Student: Which surface does this nanobody cover on its target, a bacterial helix-turn-helix domain-containing protein?

Target: MKRKMDDERLTYTIEECARLLGIGRNMAYERAKTGEIPVLKIGKRFLVPKRALDKLLEEGKPVASGGP

Starting nanobody: QVQLVESGGGSVQAGGSLRLSCAASGYTSSIKAMGWFRQAPGKEREGVAALMIAWDFAYYADSVKGRFTVSLDNAKNTVYLQMNSLKPEDTALYYCAASTSQVIGVDDAGEWDYWGQGTQVTVSA

In silico complex, binder last:
């Protein structure tokens, strides 16, 4: 059974974002709270805009106090 | 304290275009997002578009995607809503909103901190 690819979505979940960054889910959520990771909320879902995350990774990022 | 003032509303025939403006003043450095909501008579206020300022990312409701564009002029602290291919169902009171939260509830009016007084958009068949 193949996982369904959502190539049309413009967002990642927090878990997907954590995996892409190589960090834990809790750390990804904490960084979202501090504004180090972009997140929006639709209903009760928390989503990370793909283009915003890509922009973060391409521009380099100031290391805020939230990163171990 | 942030104040928001909308302008640009009016009446237009279906298929027409309007451009709304929302000028922000006061402590605008605290604003993390600006967006547009609308409310038609007898309906609940609904999210239309939002801009996450730090990330230059725009969200659109499905009902307006491809027809509406949100943008920001940082020098004037003004957000715009360009509305093209307008339909009678777009008729509503349009509100500008601003949020200071790092987490942006794009479809939840109760999570936005500052609001304008609204500008009426009327689209005739």
């Amino acid at each position: 059974m193949k996982r369904k690819m959502d190539d049309e979505r413009l967002t990642y979940t927090i878990e997907e974002c954590a995996r892409l960054l190589g960090i834990g889910r809790n750390m990804a959520y904490e960084r979202a709270k501090t504004g180090e990771i972009p997140v929006l909320k639709i209903g009760k879902r928390f989503l990370v805009p793909k283009r915003a995350l890509d922009k973060l990774l391409e521009e380099g990022k100031p290391v805020a106090s939230g990163g171990p | 304290q942030v104040q928001l003032v909308e302008s640009g509303g009016g009446s237009v025939q279906a298929g027409g275009s309007l451009r709304l403006s929302c000028a922000a003043s006061g402590y605008t450095s605290s604003i993390k997002a600006m967006g547009w909501f609308r409310q038609a008579p007898g309906k609940e206020r609904e999210g239309v578009a939002a801009l996450m300022i730090a990330w230059d990312f725009a969200y659109y409701a499905d009902s307006v995607k491809g027809r509406f564009t949100v943008s920001l002029d940082n020098a004037k602290n003004t957000v715009y809503l360009q509305m093209n291919s307008l339909k009678p169902e777009d008729t509503a009171l349009y509100y500008c909103a601003a949020s200071t939260s790092q987490v942006i509830g794009v479809d939840d009016a109760g999570e936005w901190d500052y609001w304008g007084q609204g500008t009426q958009v009327t689209v005739s068949a």

Tutor: CDR3 runs along the target's strand at Leu40, Lys41 and Ile42, while CDR2 covers a largely nonpolar patch around Pro38, Pro49 and Ala52. Numbering is sequential along each chain, with no antibody scheme. All structures and outcomes here are computed, not measured.

Student: What does histidine in place of the binder's Ile104 do?

Tutor: It ranks worse than the start, which remains the current lead. Ile104 forms a backbone hydrogen bond with target Lys41. Histidine may suit that strand pairing less well, but its pose is uncertain.

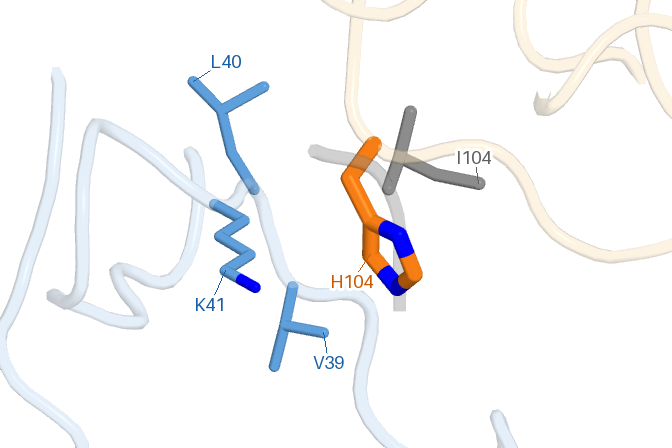
Histidine replacing Ile104 near target Val39, Leu40 and Lys41, with the old side chain gray, the new orange and the target blue. Only one of the repeated predictions is pictured each time, with dashes for its possible hydrogen bonds; the description keeps to bonds found in a majority of the models.

Student: And leucine in place of the binder's Tyr59?

Tutor: Predicted binding is essentially unchanged, so tyrosine stays. It touches target Ile42. Leucine might supply similar nonpolar contact, though the variant cannot be placed reliably.

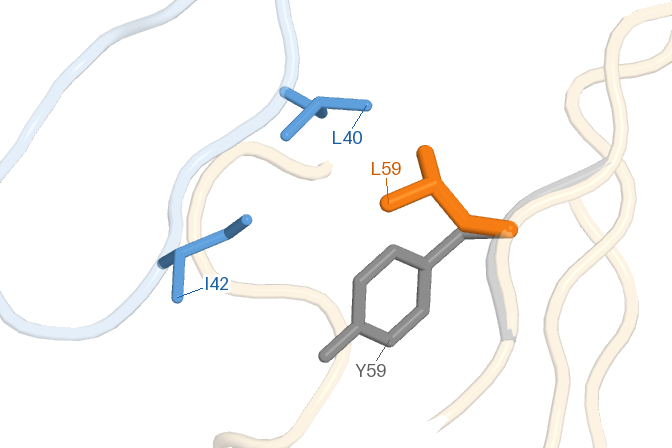
Leucine replacing Tyr59, overlaid on the earlier pose near target Leu40 and Ile42.

Student: Glutamate in place of Ile104, with histidine in place of Asp107?

Tutor: The pair is predicted to bind worse. Binder Asp107 touches target Ile42 and hydrogen-bonds to the Gly43 backbone. Either mutation could disturb CDR3's hold on the strand; no dependable pose shows how.

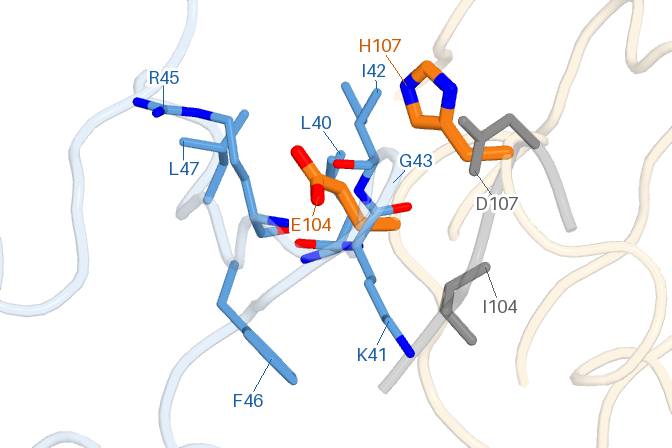
Glutamate 104 and histidine 107, overlaid on the earlier pose near target Lys41, Ile42 and Gly43.

Student: In CDR2, asparagine in place of Phe57 and arginine in place of Tyr59?

Tutor: The calculation disfavors this step. Phe57 rests against target Leu40, Pro49 and Ala52, and Tyr59 against Ile42. Polar replacements plausibly suit these nonpolar partners poorly, although the new arrangement is unresolved.

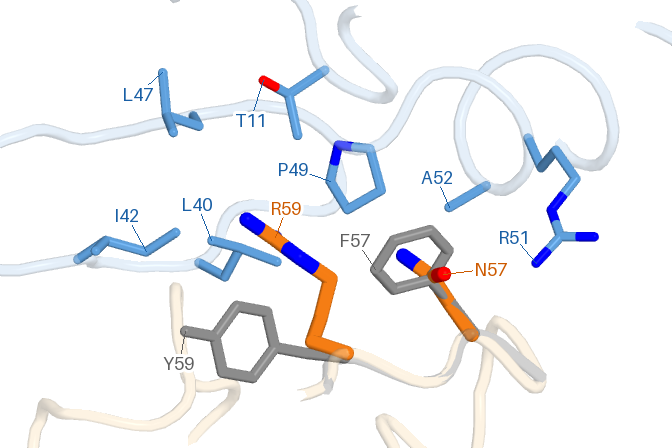
Asparagine 57 and arginine 59, overlaid on the earlier pose near target Leu40, Ile42 and Pro49.

Student: What about phenylalanine in place of Tyr59?

Tutor: It ranks about the same and is not adopted. The pose is doubtful, but together with leucine it suggests that contact with target Ile42 needs no hydroxyl.

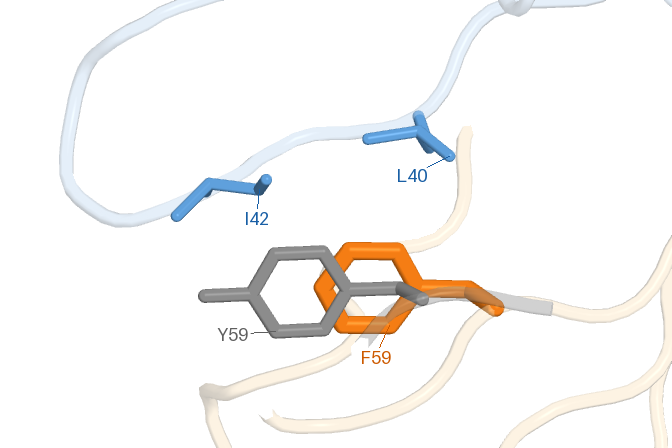
Phenylalanine replacing Tyr59 near target Leu40 and Ile42.

Student: Leucine in place of Tyr59 again, plus alanine in place of Ile104?

Tutor: Predicted binding is weaker, with no trustworthy pose. Leucine alone is neutral, which points to alanine. Isoleucine's beta-branched side chain favors an extended backbone and may support the bond to target Lys41.

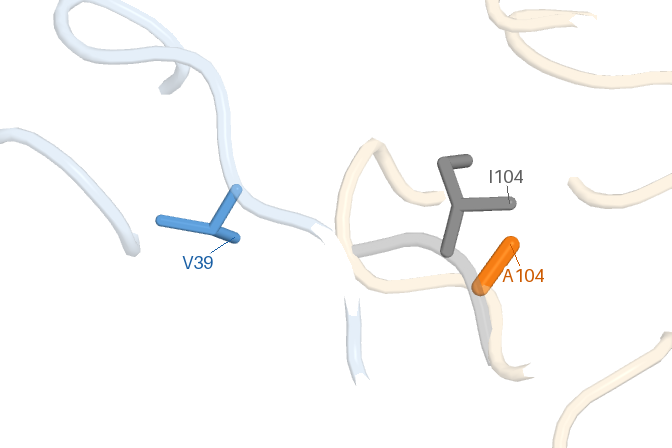
Alanine replacing Ile104 near target Val39.

Student: Tyrosine in place of Phe57, and alanine in place of Gly105?

Tutor: This ranks better and becomes the current lead. Tyr57 keeps target Pro49 and Ala52, exchanging Leu40 for Arg51. Ala105 sits against target Lys41, which glycine only grazes. Binder Ile104 gains a backbone bond to target Val39, while binder Glu111 loses its salt bridge to Lys41. Tighter strand pairing may help, but neither mutation can be credited alone.

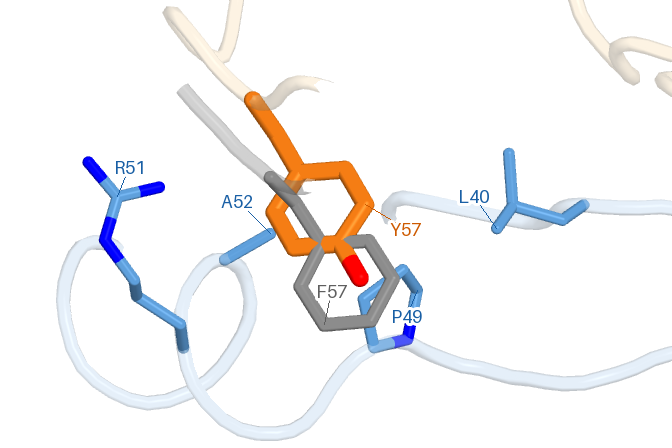
Tyrosine replacing Phe57 near target Leu40, Pro49, Arg51 and Ala52.

Student: Glycine in place of the binder's Ser29, with arginine in place of Asp107?

Tutor: Predicted binding is greatly reduced, and the pose is unclear. Ser29 has no steady target contact, so suspicion falls on arginine, whose length and reversed charge could disrupt the bond to target Gly43.

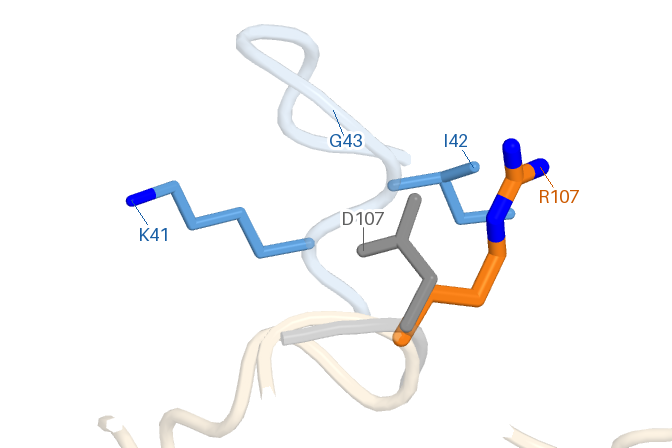
Arginine replacing Asp107, overlaid on the earlier pose near target Lys41, Ile42 and Gly43.

Student: Tyrosine in place of the binder's Asp56?

Tutor: It ranks far worse, without a reliable pose. Asp56 only brushes target Lys55, too little contact to explain the drop. Charge attraction or CDR2's shape might matter.

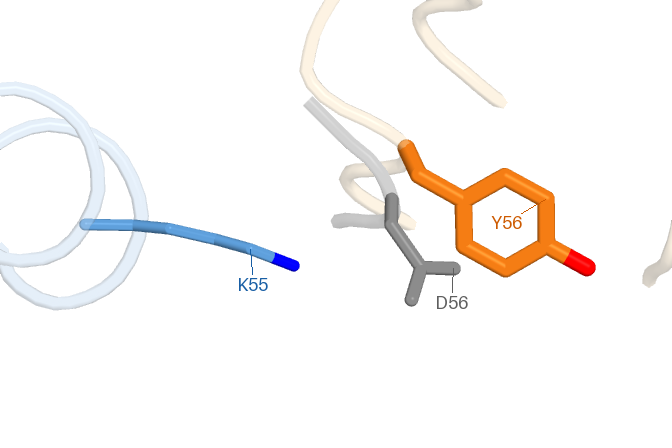
Tyrosine replacing Asp56 near target Lys55.

Student: Tyrosine in place of the binder's Met52, and phenylalanine in place of Val103?

Tutor: Together they are strongly disfavored by the calculation. In the current lead, Met52 lies against target Pro38, Val39 and Leu40, and Val103 meets Val39. Either ring could crowd this area, but the variant's placement is uncertain.

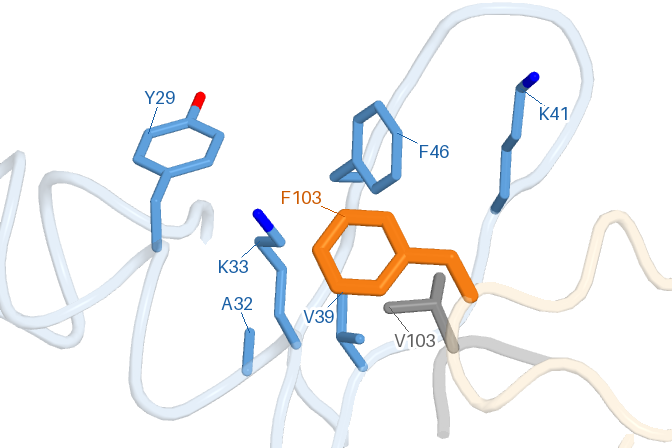
Phenylalanine replacing Val103 near target Ala32, Val39 and Phe46.

Student: Glycine in place of Ser29, now with valine in place of Ile104?

Tutor: Predicted binding is about level, so neither is kept. Binder position 29 still lacks steady contact. Valine, also beta-branched, preserves the backbone bonds to target Val39 and Lys41 and touches Leu40. That fits a preference for strand-forming residues, and further implicates arginine in the earlier Ser29 pairing.

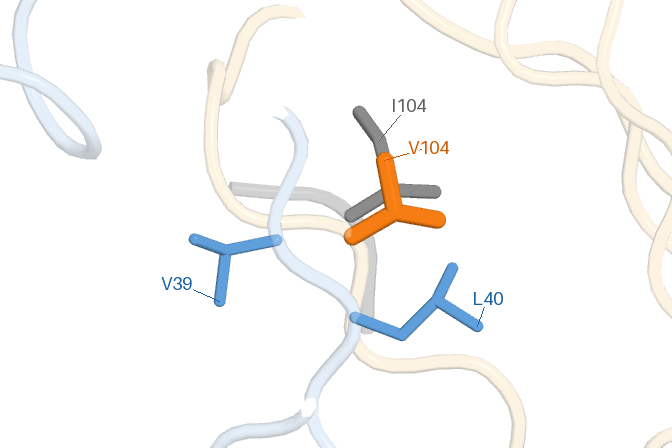
Valine replacing Ile104 near target Val39 and Leu40.

Student: Isoleucine in place of Val103?

Tutor: Predicted binding is improved, making this the current lead. Valine reaches only target Val39, whereas isoleucine also meets Ala32, Lys33 and Phe46. One extra carbon seems to fill this largely nonpolar pocket better.

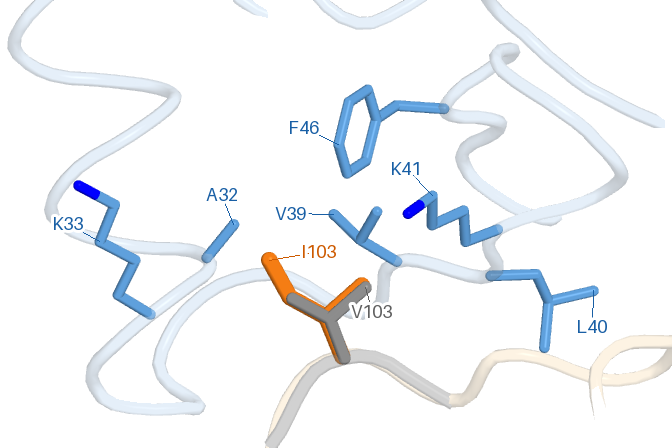
Isoleucine replacing Val103 near target Ala32, Lys33, Val39 and Phe46.

Student: Glycine in place of the binder's Ala33, and alanine in place of Gln102?

Tutor: This step is predicted to bind better, and both mutations join the current lead. Binder position 33 has no steady contact either way. Gln102 leans on target Lys33, Thr34 and Gly35, which alanine merely skims. The contacts don't explain the gain, and the two effects cannot be separated.

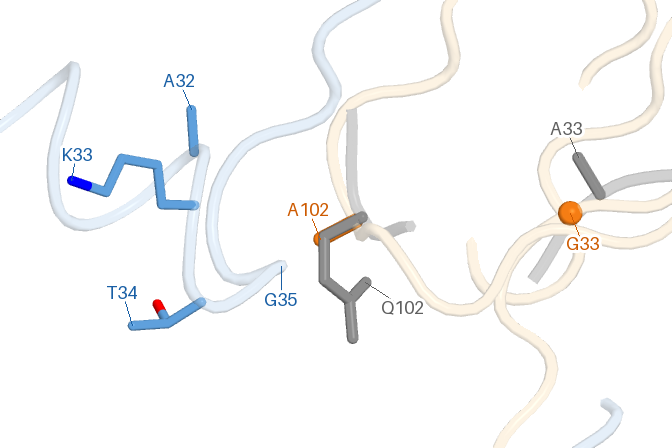
Alanine 102 and glycine 33 in the binder, with target Ala32, Lys33, Thr34 and Gly35.

Student: Aspartate in place of the binder's Trp55?

Tutor: Predicted binding is much weaker. Tryptophan spans target Glu36, Ile37, Pro38, Ala52, Leu56 and Pro62; aspartate retains only Pro38. A small charged group probably cannot cover this patch, and binder Ala102's added contact with target Lys33 does not compensate.

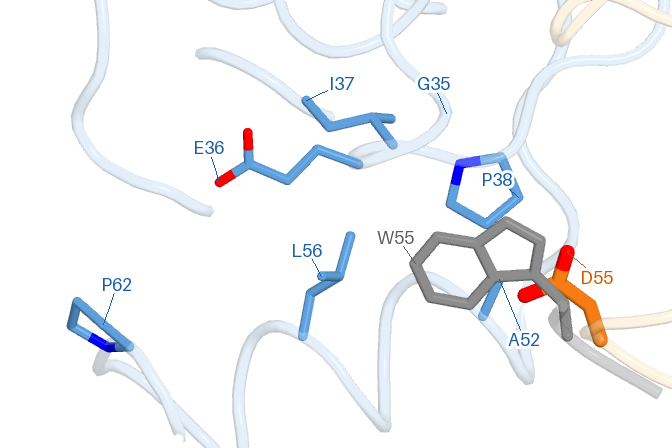
Aspartate replacing Trp55 near target Glu36, Ile37, Pro38 and Leu56.

Student: Phenylalanine in place of Trp55, with asparagine in place of Ser101?

Tutor: The ranking hardly moves, so the current lead stands. Phenylalanine keeps target Ile37, Pro38 and Ala52, while binder position 101 has no steady contact before or after. A ring over the patch's center appears sufficient.

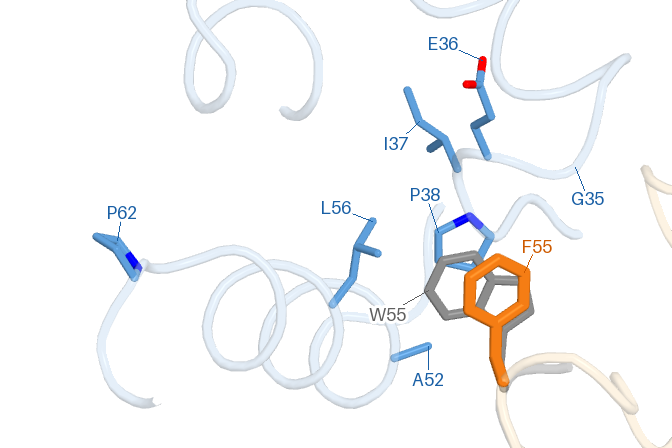
Phenylalanine replacing Trp55 near target Ile37, Pro38 and Ala52.

Student: Phenylalanine in place of Ile103, and glutamate in place of Asp107?

Tutor: That ranks far worse. Phenylalanine meets the same target residues as isoleucine, though perhaps too tightly. The longer glutamate keeps target Ile42 but loses the Gly43 hydrogen bond. Either could be responsible, and binder Glu111 regaining its salt bridge to target Lys41 brings no rescue.

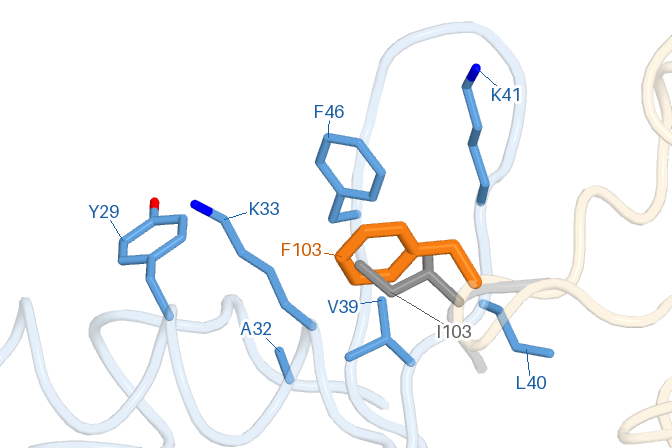
Phenylalanine replacing Ile103 near target Ala32, Lys33, Val39 and Phe46.

Student: Which design comes out best?

Tutor: The one carrying Gly33, Tyr57, Ala102, Ile103 and Ala105. It ranks far better than the start, with a moderately confident predicted interface.

Its sequence: QVQLVESGGGSVQAGGSLRLSCAASGYTSSIKGMGWFRQAPGKEREGVAALMIAWDYAYYADSVKGRFTVSLDNAKNTVYLQMNSLKPEDTALYYCAASTSAIIAVDDAGEWDYWGQGTQVTVSA

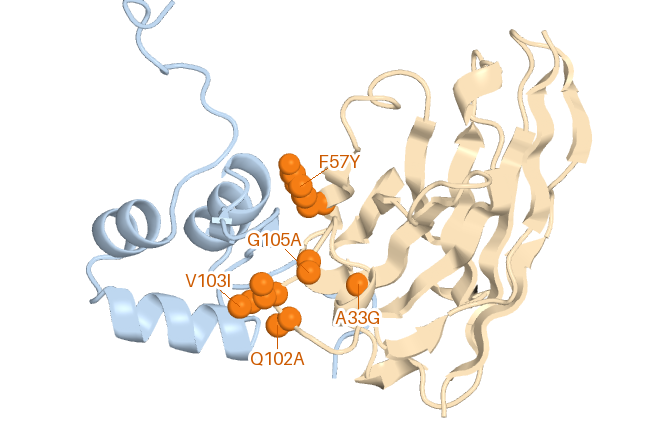
The final complex, target pale blue and binder pale orange, with side chains that differ from the start as orange spheres.

Student: So what does this target want from a binder?

Tutor: The predictions favor backbone pairing of binder residues 104 and 106 with the target's Val39 to Lys41 stretch, with isoleucine or valine at 104. They favor isoleucine at 103, against target Val39 and Phe46, and aspartate at 107, reaching target Gly43. In CDR2, they favor an aromatic ring at 55 over target Pro38 and retaining Asp56. Met52 and a largely nonpolar residue at 59 cover the target's strand, while Tyr57, introduced alongside Ala105, covers target Pro49 and Ala52.

They disfavor aspartate at 55, tyrosine at 56 and histidine at 104. On evidence from paired mutations only, also avoid alanine or glutamate at 104, rings at 52 and 103, polar replacements at 57 and 59, and longer side chains at 107.